A nanobody against a P22AR C-terminal domain-containing protein

The starting design is a 115-residue nanobody (VHH), modelled against a helical stretch and the tail of a P22AR C-terminal domain-containing protein from Xenorhabdus bovienii. All structures and changes in binding here are computed predictions, not measurements.

The target sequence is: MLEGEYIAKEKYSVPKAQQQLSDDELITLCWSWKYLSFCCAYMSDVYPILKAAEHRLAGKFHSMTEDGFRSAREVQSILHRLSADLEPNTFDNSRILRNLRQEFLPLP

The starting nanobody is: EVQLVESGGGLVQTGDSLRLSCAASGSIIRIFMGAWFRQAPGKQRELVARVNFDGSTEYADFAKVRFTISRDTAKQTVYLQMSSLRPEDTAVYYCAVDTEDDEYWGQGTQVTVSS

This is the structural model for those sequences.
Amino acid sequence: MLEGEYIAKEKYSVPKAQQQLSDDELITLCWSWKYLSFCCAYMSDVYPILKAAEHRLAGKFHSMTEDGFRSAREVQSILHRLSADLEPNTFDNSRILRNLRQEFLPLP
Amino acid sequence: EVQLVESGGGLVQTGDSLRLSCAASGSIIRIFMGAWFRQAPGKQRELVARVNFDGSTEYADFAKVRFTISRDTAKQTVYLQMSSLRPEDTAVYYCAVDTEDDEYWGQGTQVTVSS
Repeated sequence: MLEGEYIAKEKYSVPKAQQQLSDDELITLCWSWKYLSFCCAYMSDVYPILKAAEHRLAGKFHSMTEDGFRSAREVQSILHRLSADLEPNTFDNSRILRNLRQEFLPLP
Repeated sequence: EVQLVESGGGLVQTGDSLRLSCAASGSIIRIFMGAWFRQAPGKQRELVARVNFDGSTEYADFAKVRFTISRDTAKQTVYLQMSSLRPEDTAVYYCAVDTEDDEYWGQGTQVTVSS
């Protein structure tokens, strides 16, 4: 058995899907998704003002908002799948996980 | 402190329409997502509809045809337009929103549909 050949095979054949994010890394990405979404929302709020002023950036705000919301939907789908088994942390993370899962805290 | 106030409920007849409104007392900076829930006596609270951060919507099966959730971004108000109301729609309707700051719930508004 050639050790060099075996090692090279293992090195080149490592599946991407076996790399896992830590819980903290997942939560960081979830917050990044929420901030991306709010940035797009605020740009959308500003766009009518720019359009009425015939500002040169109006078209860019419109197109980037559309692209940004599309990206945020795709990221949400990915993070929803990756975090499916992550239990809410009562100190820091329960709200962002509820946002990602489109849930609200049940009334007591 | 921020509180949500539902309005637009009441007593109506079968076939009528109602529009429920959900607005904050004070300033909410931006609604991230909103939803309407309902609870009939003796039943569990159930989702009626939600509007997501990008404006997309989702509906419970019973609401898909007859109800429309919407959001007025200028007023940061969430609406539920209810059409072709039936006695089984009788319930307390609750608004919920998530914002930059926190998640908020309204106190509920009674909708009663008589035959």

Numbering runs sequentially along each chain, without an antibody scheme, and swaps always refer to the binder. CDR1 lies along the target helix bearing Phe38 and Tyr42, while CDR2 reaches target Phe69 and Arg73. Acidic CDR3 faces target Lys34, Arg95 and Arg98. The target's tail, from Gln102 to Leu107, rests against both loop and framework residues.

Does predicted binding go down with p.Gly34Arg + p.Asn52Phe + p.Asp101Tyr? Yes, sharply. Originally, Gly34 in CDR1 grazes target Phe104, Asn52 in CDR2 grazes target Gln102, and Asp101 in CDR3 makes a backbone hydrogen bond with target Arg95. The variant cannot be placed reliably, so its contacts are unknown. All three side chains grow, which suggests crowding, but no single swap can be blamed.

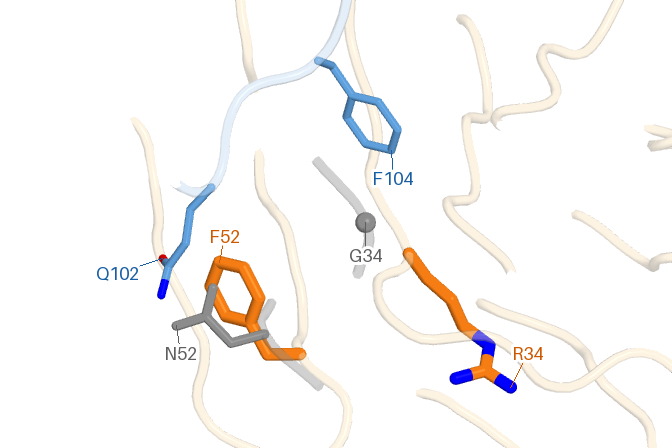
Swaps p.Asn52Phe and p.Gly34Arg beside target Gln102 and Phe104, with old side chains gray, new ones orange and target residues blue. Dashes in these pictures mark polar contacts in a single prediction; some don't hold up in repeat predictions, and the text doesn't count them.

True or false: p.Phe53Leu + p.Asp54Arg weakens predicted binding. False, it strengthens it. In CDR2, Phe53 touches target Trp33, Ser37, Phe69 and Ala72, whereas Leu53 settles against target Ser37 and Ala41. Position 54 stays on target Phe69 but trades a salt bridge with target Arg73 for one with Glu66. A smaller hydrophobe may fit the helix better, though either swap could supply the gain. This becomes the best design so far.

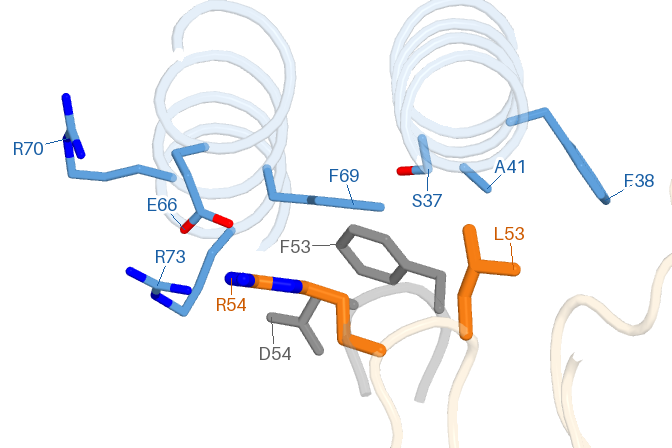
Swaps p.Phe53Leu + p.Asp54Arg among target Ser37, Ala41, Glu66, Phe69 and Arg73.

Does p.Glu100Ile enhance predicted binding? No, it is about unchanged. Glu100 in CDR3 leans on target Phe38 and hydrogen-bonds to target Tyr42. Isoleucine loses that bond but touches target Lys34, Tyr35 and Phe38, and its backbone bonds to target Arg95. Binder Arg30 also leaves target Ala41. The gains and losses plausibly cancel, and the swap is not kept.

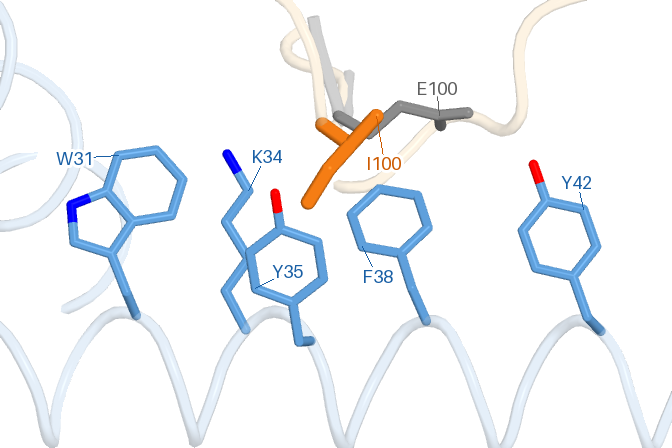
Swap p.Glu100Ile near target Lys34, Tyr35, Phe38 and Tyr42.

After p.Arg54Asn + p.Ala96Gly, is binding expected to fall? Yes, it falls. Neutral Asn54 touches target Arg73, giving up arginine's salt bridge to target Glu66 and contact with Phe69. In CDR3, losing the Ala96 methyl group leaves target Phe104 only lightly touched. Binder Asn52 gains a hydrogen bond to target Gln102, but binder Phe32 shifts from target Trp33 and Lys34 toward Ala41. Either swap could be costly, and both are dropped.

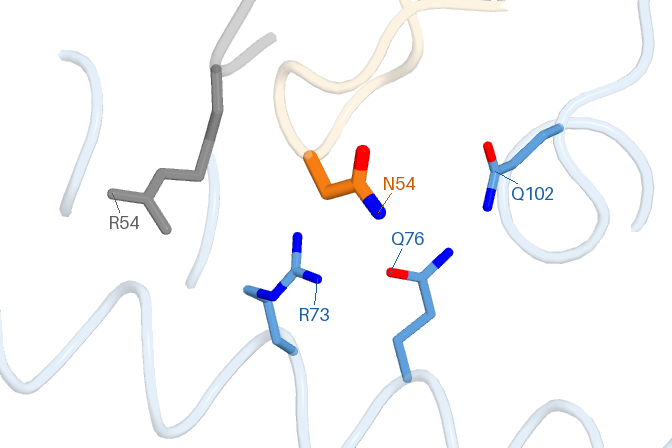
Swap p.Arg54Asn near target Arg73, Gln76 and Gln102, with the old binder laid onto the new pose.

True or false: p.Glu103Leu makes a weaker binder in the prediction. True, a much weaker one. Binder Glu103 in CDR3 forms a salt bridge with target Arg98, rests on target Phe104 and Leu105, and hydrogen-bonds to the Leu105 backbone. Leucine retains only the Phe104 contact, and the distant bridge from binder Arg54 to target Glu66 also disappears. The carboxylate seems to fasten the target's helix and tail together against the binder, so glutamate stays.

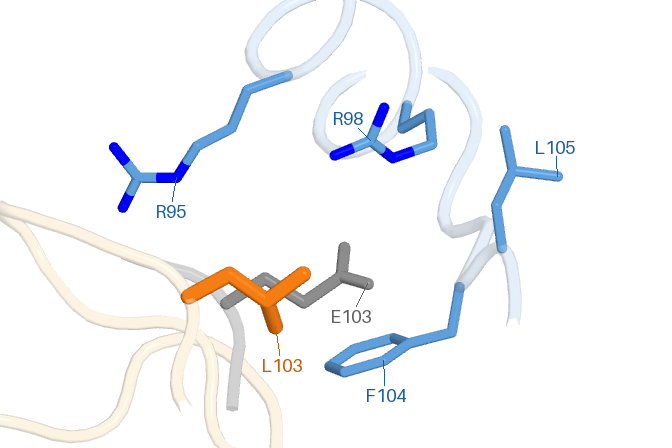
Swap p.Glu103Leu beside target Arg95, Arg98, Phe104 and Leu105.

Is binding predicted to improve with p.Phe32Leu + p.Asp101Asn? No, it declines. Phe32 in CDR1 nestles among target Trp33, Lys34, Phe38 and Asn99, and leucine no longer reaches Trp33. Asn101 preserves the backbone bond to target Arg95 but removes a negative charge near that arginine. Lost packing or weaker electrostatic attraction could explain the decline, and neither swap is kept.

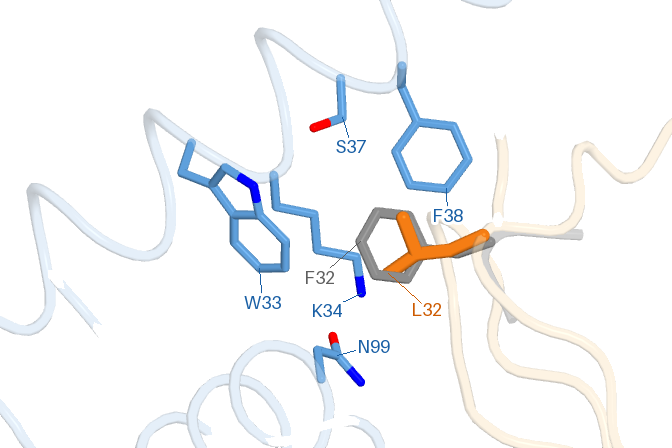
Swap p.Phe32Leu among target Trp33, Lys34, Phe38 and Asn99.

Does p.Glu103Val lower the computed binding? Yes, it does. Valine touches target Arg95 and Leu105, but can make neither glutamate's salt bridge to target Arg98 nor its hydrogen bond to the tail. The loss is milder than with leucine, though both results suggest that hydrophobic contact cannot replace these polar links. The swap is discarded.

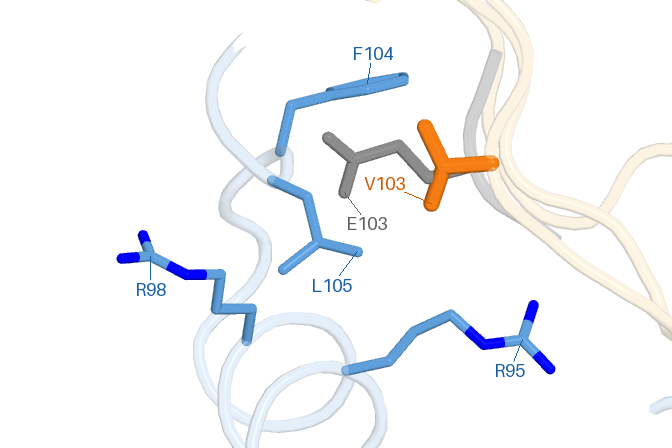
Swap p.Glu103Val beside target Arg95, Arg98, Phe104 and Leu105.

True or false: p.Arg50Lys is expected to weaken binding. False; it hardly shifts. Arg50 in CDR2 lies against target Gln102 and hydrogen-bonds to its backbone. Lysine loses the packing but keeps the bond, suggesting that either long, positive donor will serve. With no clear gain, arginine remains.

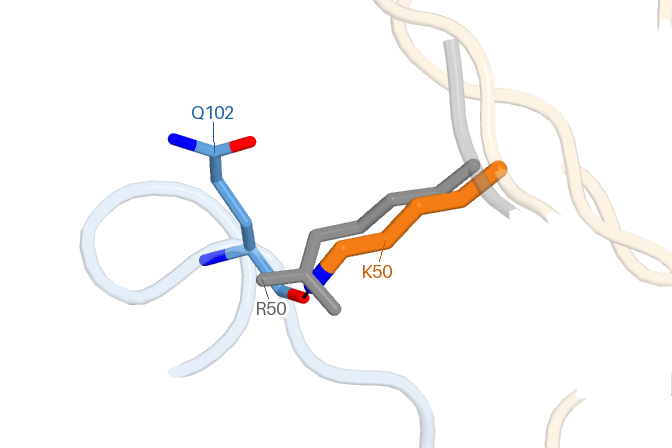
Swap p.Arg50Lys beside target Gln102.

Does p.Phe32Tyr + p.Ala35Leu + p.Glu103Thr enhance modelled binding? No, it greatly reduces it. No dependable bound arrangement emerges, so only the old contacts offer clues. Tyrosine adds a hydroxyl to the ring beside target Trp33 and Phe38, leucine adds bulk where CDR1's Ala35 meets target Phe104, and threonine removes the charge facing target Arg98. Earlier variants make that charge a suspect, without clearing the other swaps. None is kept.

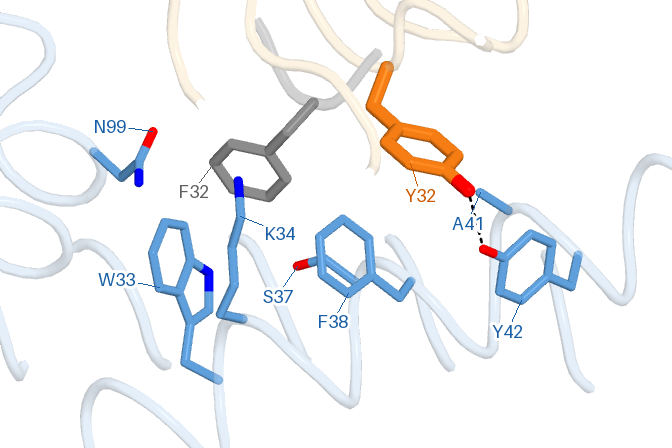
Swap p.Phe32Tyr among target Trp33, Lys34, Ser37, Phe38 and Asn99.

With p.Ile29Phe + p.Gly34Ala + p.Arg54Asp, does predicted binding drop? No, it rises instead. In CDR1, Ile29 has no consistent contact at this stage, while Phe29 brushes target Tyr42. Ala34, like glycine, only skims target Phe104. Asp54 stays on target Phe69 and exchanges the bridge to target Glu66 for the original one to Arg73, while binder Arg30 slips off target Ala41.

Alanine might steady the fold, or aspartate might be the better partner here, but no swap is isolated. The return to aspartate does hint that Leu53 drove the earlier gain. All three swaps enter the best design so far.

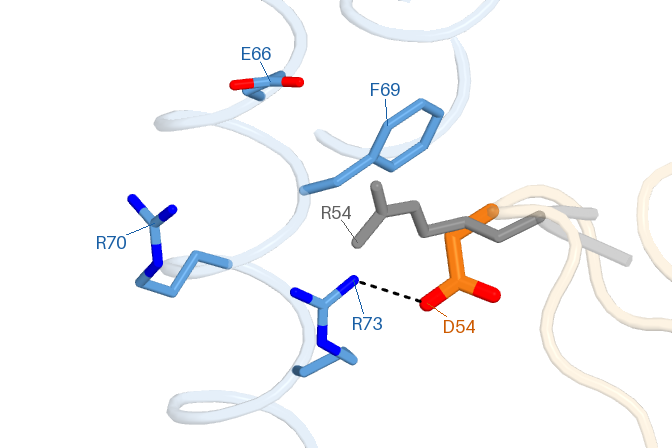
Swap p.Arg54Asp among target Glu66, Phe69, Arg70 and Arg73.

True or false: p.Arg30His + p.Leu53Phe + p.Asp98Phe reduces predicted affinity. True, and by a lot. In CDR1, His30 keeps contact with target Tyr42 but loses Phe38, and the salt bridge to target Asp45 becomes a hydrogen bond. Phe53 touches target Trp33 and Ser37, abandoning leucine's contacts with target Phe38, Ala41 and Phe69. In CDR3, Asp98 bridges target Lys34 and Arg95 and bonds to Asn99, whereas Phe98 turns toward target Glu103 and Phe104. Losing so much charge pairing probably hurts, though each swap's share is unknown. All are dropped.

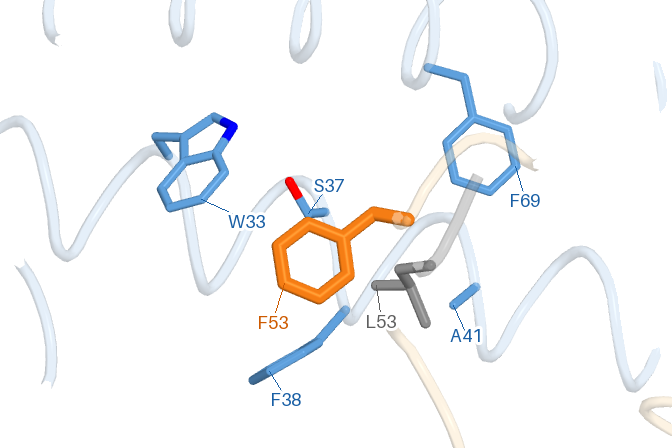
Swap p.Leu53Phe near target Trp33, Ser37, Phe38, Ala41 and Phe69.

Does the p.Leu53Ile variant bind more strongly in the model? Yes, it does. Isoleucine keeps leucine's contacts with target Ser37, Phe38 and Ala41 and lets go of Phe69. The gain belongs to this swap alone, yet no new contact explains it. Branching nearer the backbone may simply fit the helix surface better. This is now the best design so far.

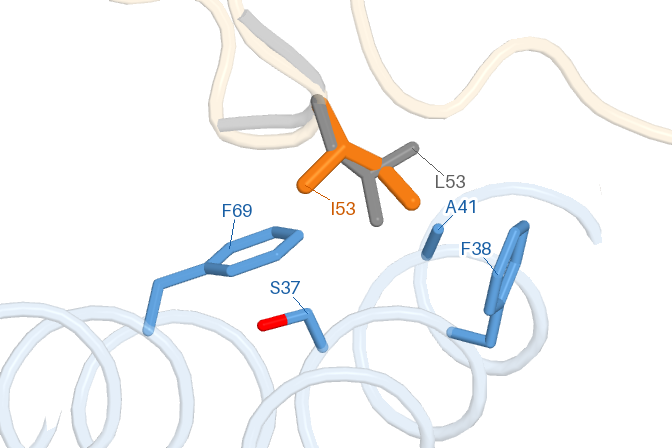
Swap p.Leu53Ile beside target Ser37, Phe38, Ala41 and Phe69.

Is binding predicted to go down after p.Ala34Phe + p.Glu103Met? Yes, steeply. Methionine touches target Phe104 but loses glutamate's links to target Arg98 and Leu105. Despite its size, Phe34 still only grazes target Phe104. Nearby, binder Phe32 slides from target Trp33 and Lys34 toward Ala41 and Tyr42, and binder Arg30 leaves target Phe38. Bulk at 34 may displace CDR1, compounding the lost carboxylate. Neither swap is retained.

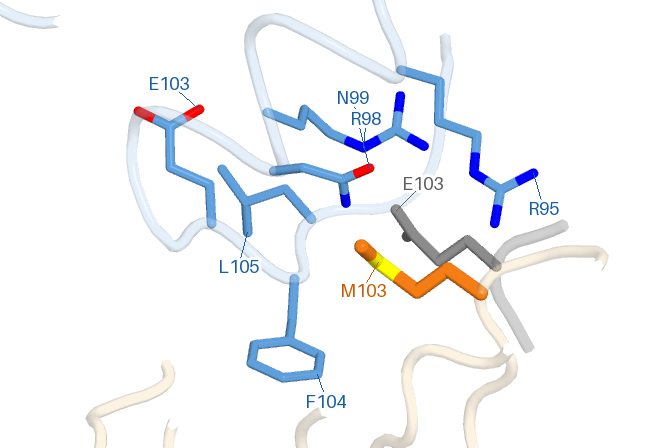
Swap p.Glu103Met near target Arg95, Arg98, Phe104 and Leu105.

True or false: p.Asn52Ser costs predicted binding strength. False; it stays about level. Both small polar residues make only glancing contact with target Gln102, and binder Asp54 gains some packing against target Arg73. Position 52 appears to contribute little directly, and asparagine stays.

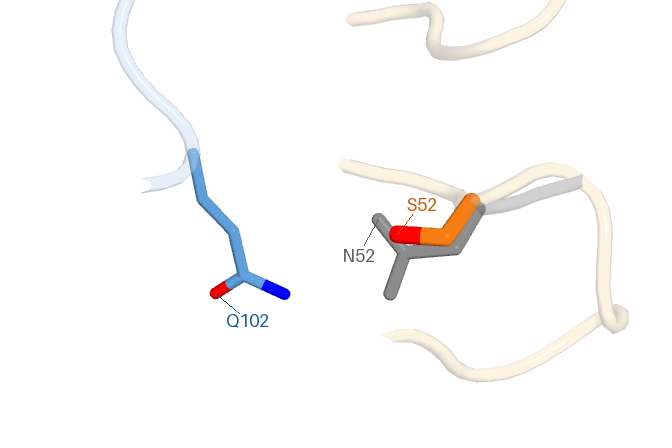
Swap p.Asn52Ser beside target Gln102.

Does p.Ile53Gln enhance computed binding? No, it reduces it severely. Glutamine gives up isoleucine's seat on target Ser37, Phe38 and Ala41, merely brushing Ser37 and Phe69. Binder Asp54 also loses target Phe69, binder Thr99 loses its backbone bond to target Lys34, and framework Trp105 loses target Phe104. Small gains at target Gln102 do not compensate. A polar amide seems ill suited to this largely nonpolar patch, so isoleucine remains.

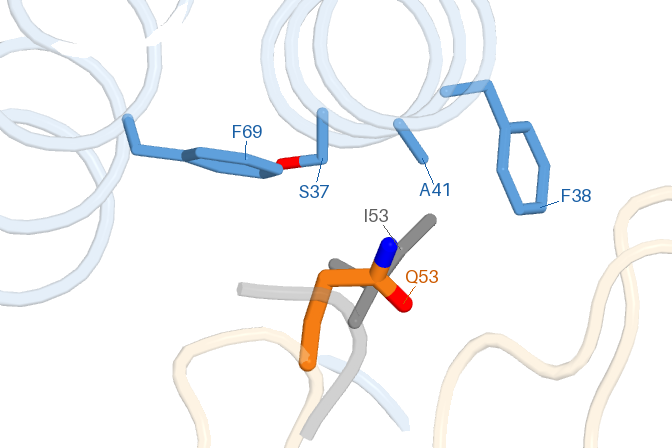
Swap p.Ile53Gln near target Ser37, Phe38, Ala41 and Phe69.

Does expected binding decrease with p.Arg30Ile? Yes, it decreases. Arg30 lays its long chain across target Phe38, Ala41 and Tyr42 and ends in a salt bridge with Asp45. Isoleucine preserves the hydrophobic contacts but loses Asp45, and the bond from binder Thr99 to target Lys34 goes too. The charged tip appears to matter, and the swap is dropped.

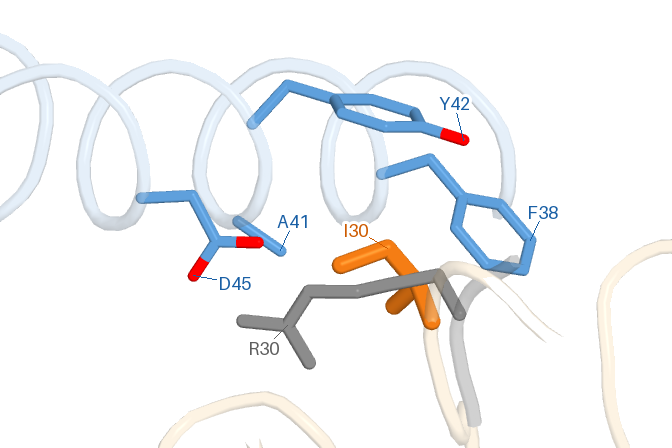
Swap p.Arg30Ile beside target Phe38, Ala41, Tyr42 and Asp45.

True or false: p.Arg30Trp + p.Phe32Gly gives a weaker predicted binder. True, it is weaker. Tryptophan covers the same target residues as arginine but cannot form the salt bridge to target Asp45. Glycine gives up the ring's contacts with target Trp33, Lys34 and Asn99 and scarcely meets Phe38. Binder Glu100 also loses its backbone bond to target Arg95. Both swaps plausibly contribute, and neither is kept.

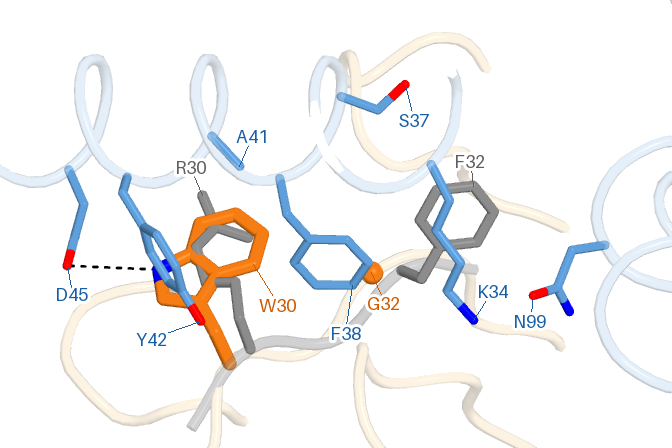
Swaps p.Arg30Trp + p.Phe32Gly near target Lys34, Phe38, Tyr42, Asp45 and Asn99.

The best design overall differs from the start by p.Ile29Phe + p.Gly34Ala + p.Phe53Ile. It is predicted to bind far better, with a confidently modelled interface.

Its sequence is: EVQLVESGGGLVQTGDSLRLSCAASGSIFRIFMAAWFRQAPGKQRELVARVNIDGSTEYADFAKVRFTISRDTAKQTVYLQMSSLRPEDTAVYYCAVDTEDDEYWGQGTQVTVSS

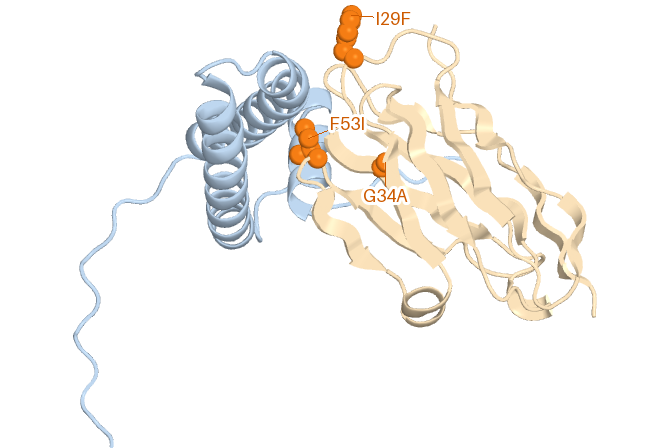
The whole final complex, with the target pale blue, the binder pale orange and side chains that differ from the start as orange spheres.

For this target, the predictions favor hydrophobic packing bordered by matched charges. The clearest single-swap evidence supports isoleucine at binder position 53, against target Ser37, Phe38 and Ala41; glutamate at 103, linking target Arg98 and the Leu105 backbone; and arginine at 30, reaching target Asp45. Combined swaps give less direct support to binder Phe32 beside target Trp33 and Phe38, Asp98 between target Lys34 and Arg95, and Asp54 opposite target Arg73.

Target Phe104 rests on binder Met33, Ala35, Phe37, Ala96 and Trp105, and the predictions favor leaving that cradle intact, with a small residue at neighboring position 34. Binder positions 50, 52 and 100 tolerate the single swaps tried. The changes to avoid, on these predictions, are a polar amide at 53, loss of charge at 30 or 103 and, more tentatively, a smaller side chain at 32, loss of the acid at 98 or added bulk at 34 and 35.